Side-chain changes in a minibinder against a PUM-HD protein

The target was a PUM-HD domain-containing protein from land plants (Embryophyta).

Target sequence: MTLQHVLEHGEPHERSAIITMLTGQIVQMSQQKFASNVIEKCLTFGTPAERQMLVNEMLGSTDENDPLQVMMKDQFANYVVQKLLETCDDQQLELILNRIKVHLNALKKYTYGKHIVARVEKLVAAGERRISILTPHPAQMA

Starting minibinder, 65 residues: NREAYEGLTPSDLAINLLAMTEEDRRENRAFIRELVRMIAEAVEREGTAKARRALRIVRRLFRGV

Here is the predicted structure of the unmutated complex.
Amino acid sequence: MTLQHVLEHGEPHERSAIITMLTGQIVQMSQQKFASNVIEKCLTFGTPAERQMLVNEMLGSTDENDPLQVMMKDQFANYVVQKLLETCDDQQLELILNRIKVHLNALKKYTYGKHIVARVEKLVAAGERRISILTPHPAQMA
Amino acid sequence: NREAYEGLTPSDLAINLLAMTEEDRRENRAFIRELVRMIAEAVEREGTAKARRALRIVRRLFRGV
Repeated sequence: MTLQHVLEHGEPHERSAIITMLTGQIVQMSQQKFASNVIEKCLTFGTPAERQMLVNEMLGSTDENDPLQVMMKDQFANYVVQKLLETCDDQQLELILNRIKVHLNALKKYTYGKHIVARVEKLVAAGERRISILTPHPAQMA
Repeated sequence: NREAYEGLTPSDLAINLLAMTEEDRRENRAFIRELVRMIAEAVEREGTAKARRALRIVRRLFRGV
């Protein structure tokens, strides 16, 4: 029996209890070999409100202490960022992509940063196509 | 690797243990023993009910490791 099993197959209140227990520790746990897998499952199986809480922790509150940049450089947390991009809604996606774009050039010089940059650039392109499809063309609306 | 876990609370260390699959547990017995030892040492320093509960849970789960 693992925490991931409860997150995937457990009752909603059991899942919410695990996610609440992790509150305030999301960025730290994302950088751990085993605990990071739990965070990925929280993103996949959490409610929209719970996922928003995870997003808020990963974005942080200030530019000078950007958890996303720390996570993108980390050997484990960069996969949590990829899962975040796969599970977020359109509004979350736009905010996250804008934040990541600020850091792309700096990330290219780190070993894990190079790998995440290539993958993130593909996700940015796909995400921008998704946003473009959802936003009507101005000429067509006029 | 051990440095990545230094400074974590007993509950945080227990989270990592509870996140391990059966395959992870078979392949990482020395690491499990180290984390349980770190939890036990933290309980000795802190002595909180939360820390003692974490230690009881992991000792029960990993008996014989």

Every structure and outcome described here was predicted by computation, not measured.

The first round made the change A19P in the binder's first helix, and the modelled interface deteriorated sharply. Ala19 had rested against the target's Phe34 while its backbone hydrogen-bonded to the target's Gln4. With proline there, the binder could not be placed confidently on the target. Proline adds bulk and restricts the backbone, and either effect could have disturbed this close fit. The starting design remained the reference, the best design so far and the basis for the next change.

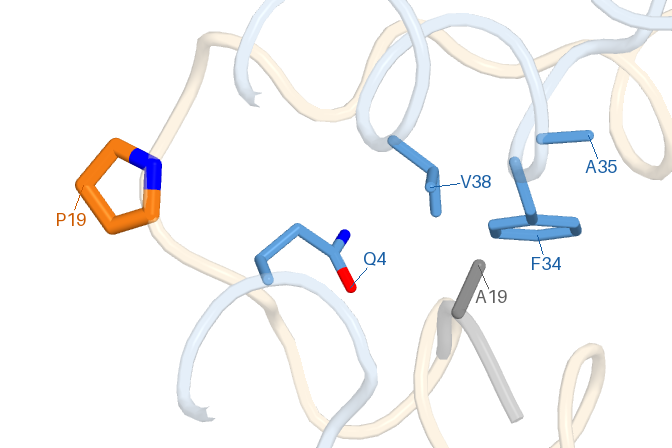
A19P laid onto the reference pose, with the old side chain in gray, the new one in orange, and target residues Gln4, Phe34, Ala35 and Val38 in blue. Throughout, dashed lines are the polar contacts of just the one model drawn; the text counts only contacts that most of the models share.

Round two tried Y5V, in the loop before the first helix, and the modelled interface deteriorated. The binder's Tyr5 had lain against the target's Gln32, whereas valine made no lasting contact. The short, branched side chain probably could not span the distance that the aromatic ring had covered, and tyrosine was retained.

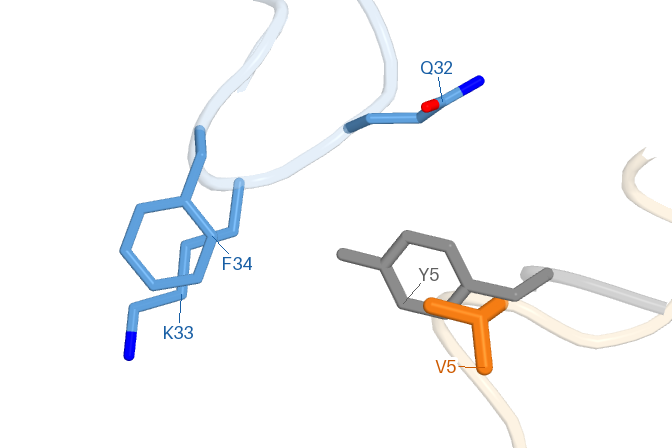
Y5V with target residues Gln32, Lys33 and Phe34.

With A19Q in round three, the modelled interface deteriorated greatly. Alanine's contacts with the target's Gln4 and Phe34 gave way to an uncertain placement of the whole binder. Glutamine is comfortable in helices, so this result suggested a lack of room for its longer side chain.

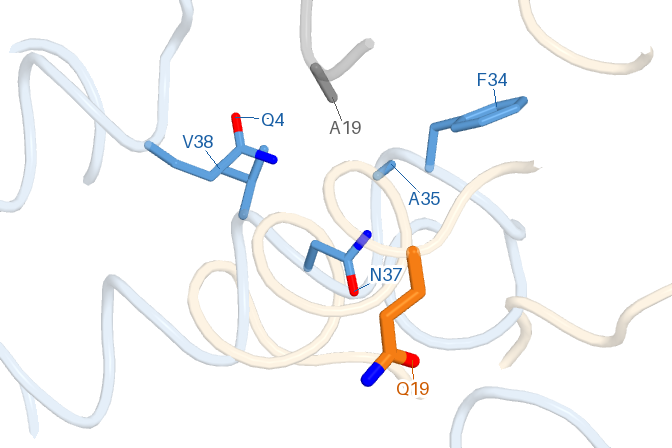
A19Q laid onto the reference pose, with target residues Gln4, Phe34, Ala35, Asn37 and Val38.

Round four introduced D12Q in the first helix, and the modelled interface improved greatly. The binder's Asp12 had simply leaned on the target's Met29. Gln12 kept that contact, packed against the target's Gln25, and hydrogen-bonded to both Gln25 and Gln28. Glutamine is longer than aspartate, and its neutral amide can donate as well as accept hydrogen bonds, which probably let it reach and pair with these target glutamines. This variant became the reference.

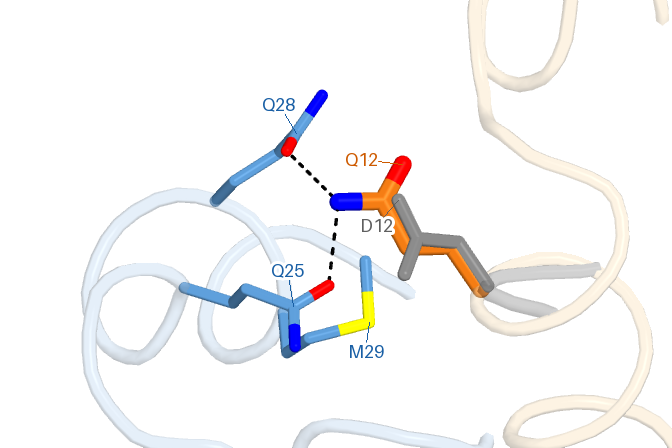
D12Q with target residues Gln25, Gln28 and Met29.

In round five, D24L in the second helix made the modelled interface deteriorate severely. The binder's Asp24 had touched the target's Phe34, and the leucine variant had no reliable predicted placement. Leucine might seem the more natural neighbor for an aromatic ring, so the contacts did not explain the loss. Aspartate stayed.

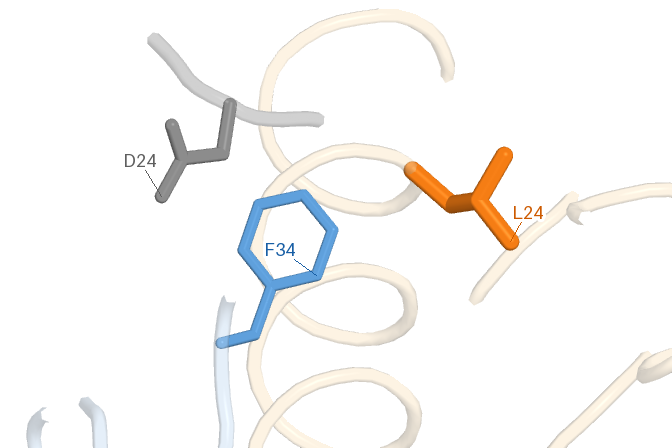
D24L laid onto the reference pose, beside the target's Phe34.

Round six tested A19M, and the modelled interface deteriorated by a wide margin. Where alanine had fitted against the target's Gln4 and Phe34, methionine left the binder's position in doubt. A flexible, hydrophobic side chain should be chemically compatible with phenylalanine, so size seemed a likelier obstacle than polarity.

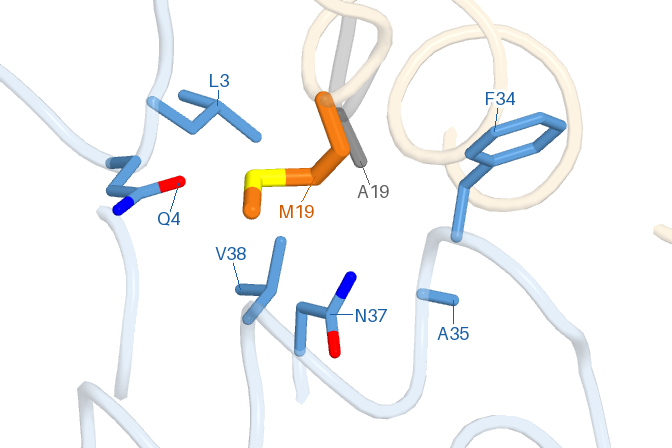
A19M with target residues Leu3, Gln4, Phe34, Ala35, Asn37 and Val38.

The change in round seven was L61E, in the third helix, and the modelled interface improved. The binder's Leu61 had made no consistent contact with the target, while Glu61 hydrogen-bonded to the backbone of the target's Met1. A substitution removes one side chain as it adds another, so this round alone could not separate the effect of the new bond from that of losing leucine. The new reference carried both D12Q and L61E.

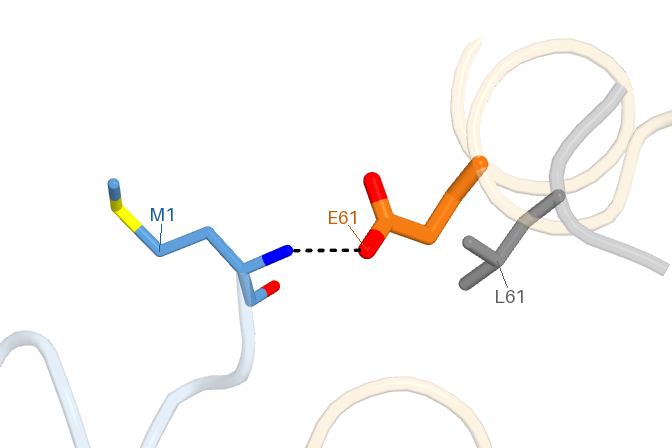
L61E beside the target's Met1.

Round eight brought A19D and a large deterioration of the modelled interface. No dependable arrangement replaced the one in which Ala19 had met the target's Gln4 and Phe34. Even the fairly short aspartate was apparently too much for this site, and pressing a charge against an aromatic surface may have added to the cost.

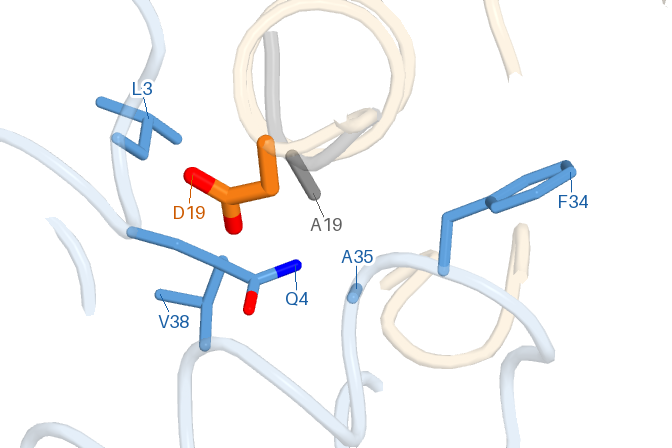
A19D laid onto the reference pose, with target residues Leu3, Gln4, Phe34, Ala35 and Val38.

After Q12I in round nine, the modelled interface deteriorated steeply. Isoleucine touched the target's Gln25, but the hydrogen bonds to Gln25 and Gln28 were gone, as was the contact with Met29. Elsewhere, the binder's Asn16 gained a hydrogen bond to the target's Gln32, which did not make up the difference. A purely hydrocarbon side chain seemed a poor match for the amides facing position 12.

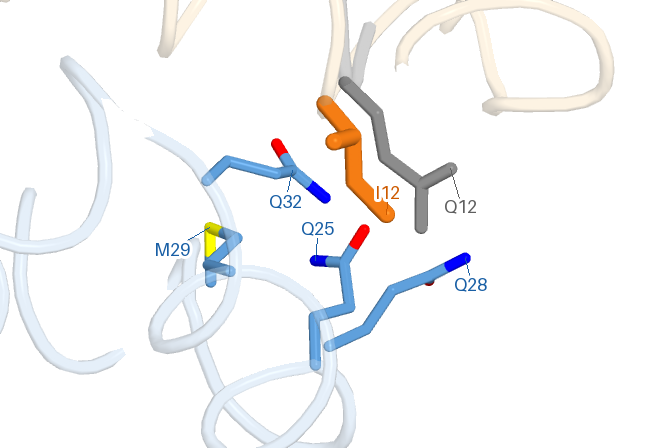
Q12I with target residues Gln25, Gln28, Met29 and Gln32.

Round ten made the change L18I in the first helix, and the modelled interface deteriorated. The binder's Leu18 had both packed against the target's Leu3 and joined it through a hydrogen bond between their backbones. Isoleucine preserved the packing but lost the bond. It branches closer to the main chain than leucine does, which may have nudged the backbones out of alignment. Leucine was kept.

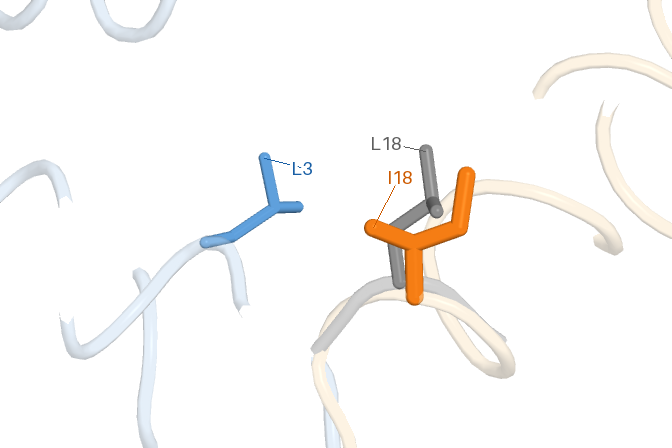
L18I beside the target's Leu3.

With F31L in the second helix, round eleven saw the modelled interface improve. The binder's Phe31 had sat against the target's Phe34, and Leu31 did the same, so the contacts gave no clear reason for the gain. The smaller side chain may have fitted more easily among the other binder residues gathered around that ring. F31L joined D12Q and L61E in the reference.

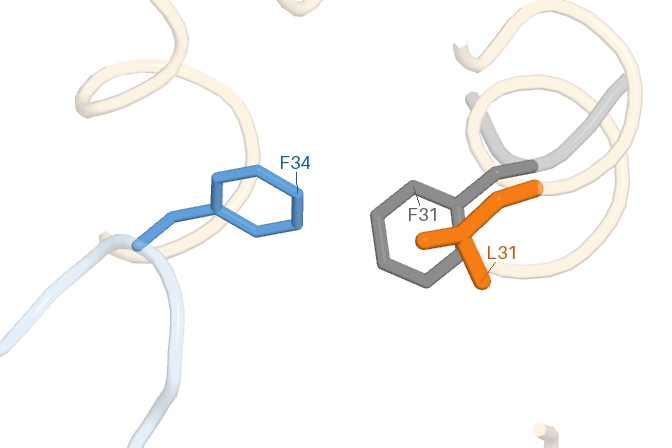
F31L beside the target's Phe34.

Round twelve tried Q12H, and the modelled interface deteriorated. Histidine hydrogen-bonded to the target's Gln25 and lay against Gln25 and Met29, but it lacked glutamine's bond to the target's Gln28. Retaining part of the polar pairing plausibly explained why this setback was milder than the one with isoleucine.

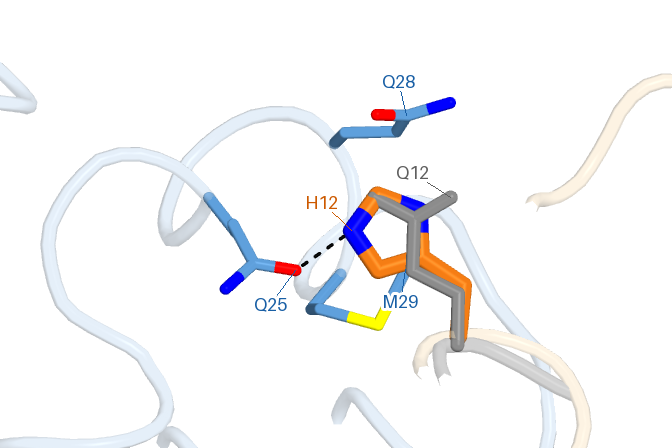
Q12H with target residues Gln25, Gln28 and Met29.

In round thirteen, N16Y in the first helix caused the modelled interface to deteriorate heavily. The binder's Asn16 had touched the target's Gln32 and hydrogen-bonded to the backbone of the target's Ala35. Tyrosine gave up that bond and rested on Gln32 and Phe34. The binder's Leu8 also settled against the target's Gln32, and its Ala19 against the target's Ala35. The added packing apparently could not replace a small amide bonded to the target's main chain.

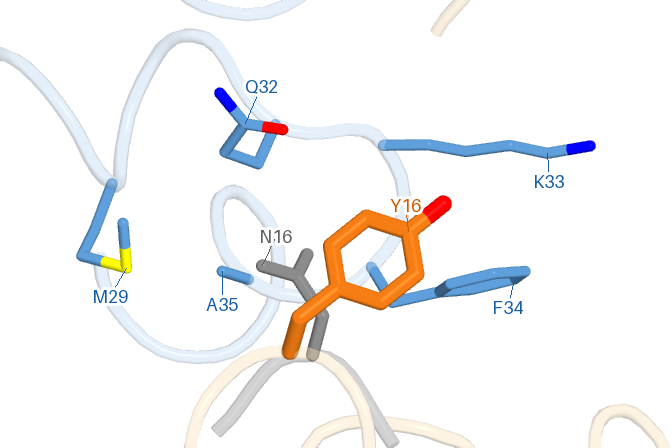
N16Y with target residues Met29, Gln32, Lys33, Phe34 and Ala35.

Round fourteen placed L8T in the loop before the first helix, and the modelled interface deteriorated greatly. In the reference, Leu8 had only grazed the target's Gln28, Met29 and Gln32. The variant docked differently, with Thr8 against the target's Tyr112. Leucine's light contacts hardly accounted for so large an effect, though it may have helped hold the binder's own loop in shape. Leu8 was retained.

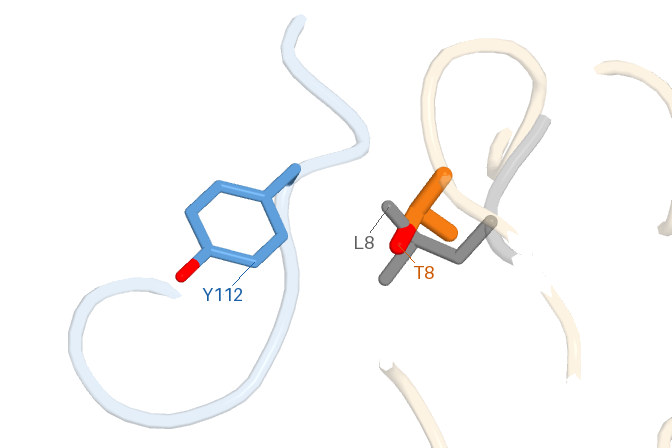
L8T with the earlier binder laid onto the new pose, beside the target's Tyr112.

Q12T followed in round fifteen, and the modelled interface deteriorated sharply. Threonine maintained contact with the target's Met29 but bonded to neither Gln25 nor Gln28. As with isoleucine, the binder's Asn16 picked up a hydrogen bond to the target's Gln32 without rescuing the design. Threonine's hydroxyl lies close to the backbone, suggesting that position 12 needed reach as well as polarity.

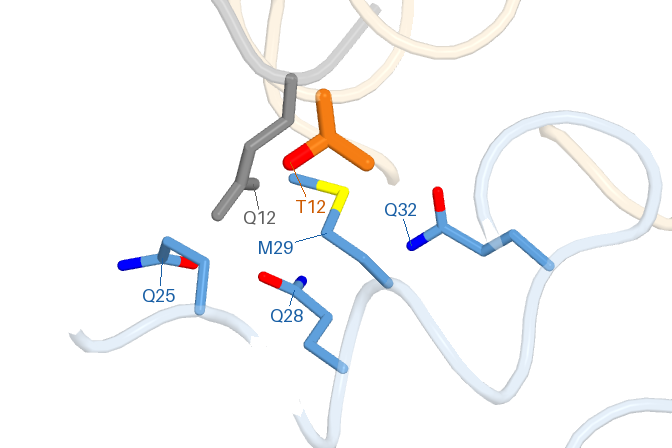
Q12T with target residues Gln25, Gln28, Met29 and Gln32.

When round sixteen introduced A19E, the modelled interface deteriorated severely. The binder again could not be positioned with confidence once alanine, with its contacts to the target's Gln4 and Phe34, was replaced. Cyclic, polar, hydrophobic and acidic replacements had all behaved alike, and the simplest shared explanation was that each was larger than alanine.

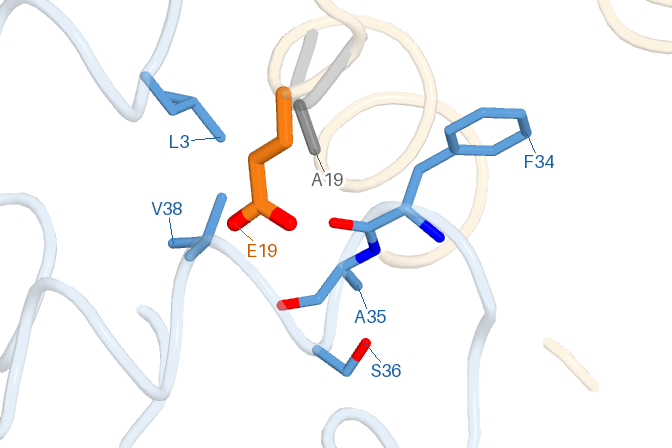
A19E laid onto the reference pose, with target residues Leu3, Phe34, Ala35, Ser36 and Val38.

Round seventeen tested E61A, and the modelled interface was essentially unchanged. Alanine lost the hydrogen bond to the backbone of the target's Met1 and made no persistent contact of its own. That bond therefore seemed to contribute little, and the earlier gain from L61E more likely came from removing leucine. The reference kept Glu61.

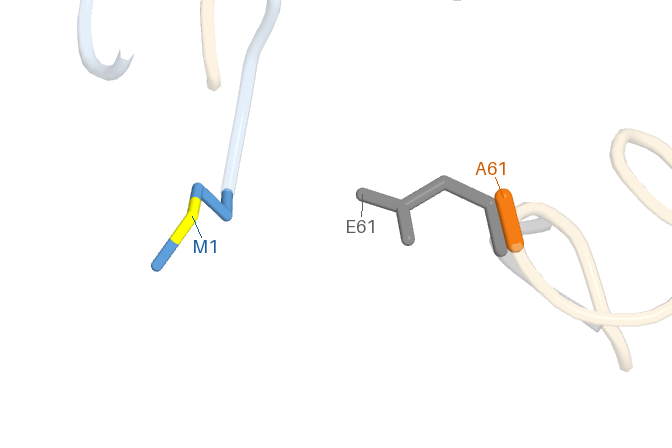
E61A beside the target's Met1.

The best design overall was the reference established in round eleven, carrying D12Q, F31L and L61E. Its modelled interface was greatly improved over that of the starting design and was predicted with confidence.

Final sequence: NREAYEGLTPSQLAINLLAMTEEDRRENRALIRELVRMIAEAVEREGTAKARRALRIVRREFRGV

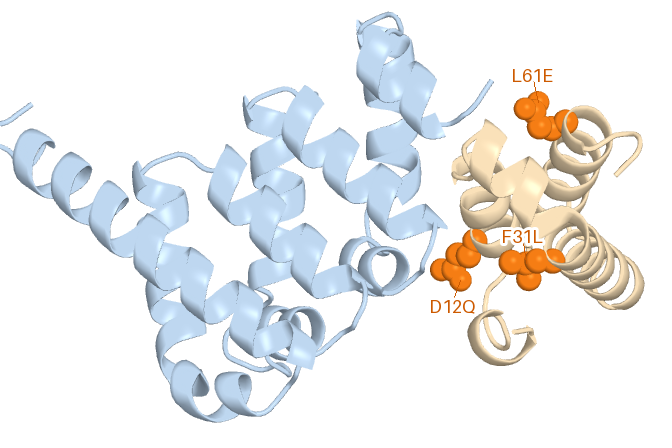
The whole final complex, with the target in pale blue, the binder in pale orange, and the side chains changed by D12Q, F31L and L61E as orange spheres.

Taken together, the predictions favored a binder whose first helix carried most of the interface. At position 12 they preferred glutamine, long and polar enough to bond with the target's Gln25 and Gln28 while lying on Met29. Histidine fell short, and aspartate, threonine and isoleucine fell far short. They also favored the binder's Asn16, bonded to the backbone of the target's Ala35, its Leu18, paired backbone to backbone with the target's Leu3, and its small Ala19, next to the target's Gln4 and Phe34. The binder's Ile15 covered the target's hydrophobic Met21, Leu22 and Met29, although no round tested it.

Around the target's Phe34, the predictions preferred leucine to phenylalanine at binder position 31 and aspartate to leucine at position 24, alongside the binder's untested Met20. In the binder's opening loop they favored Tyr5 and Leu8 over the smaller residues tried, and at position 61 either glutamate or alanine over leucine. The changes to avoid, by these predictions, were those that enlarged position 19, shortened those loop side chains, or gave up the first helix's hydrogen bonds to the target, even in exchange for more packing.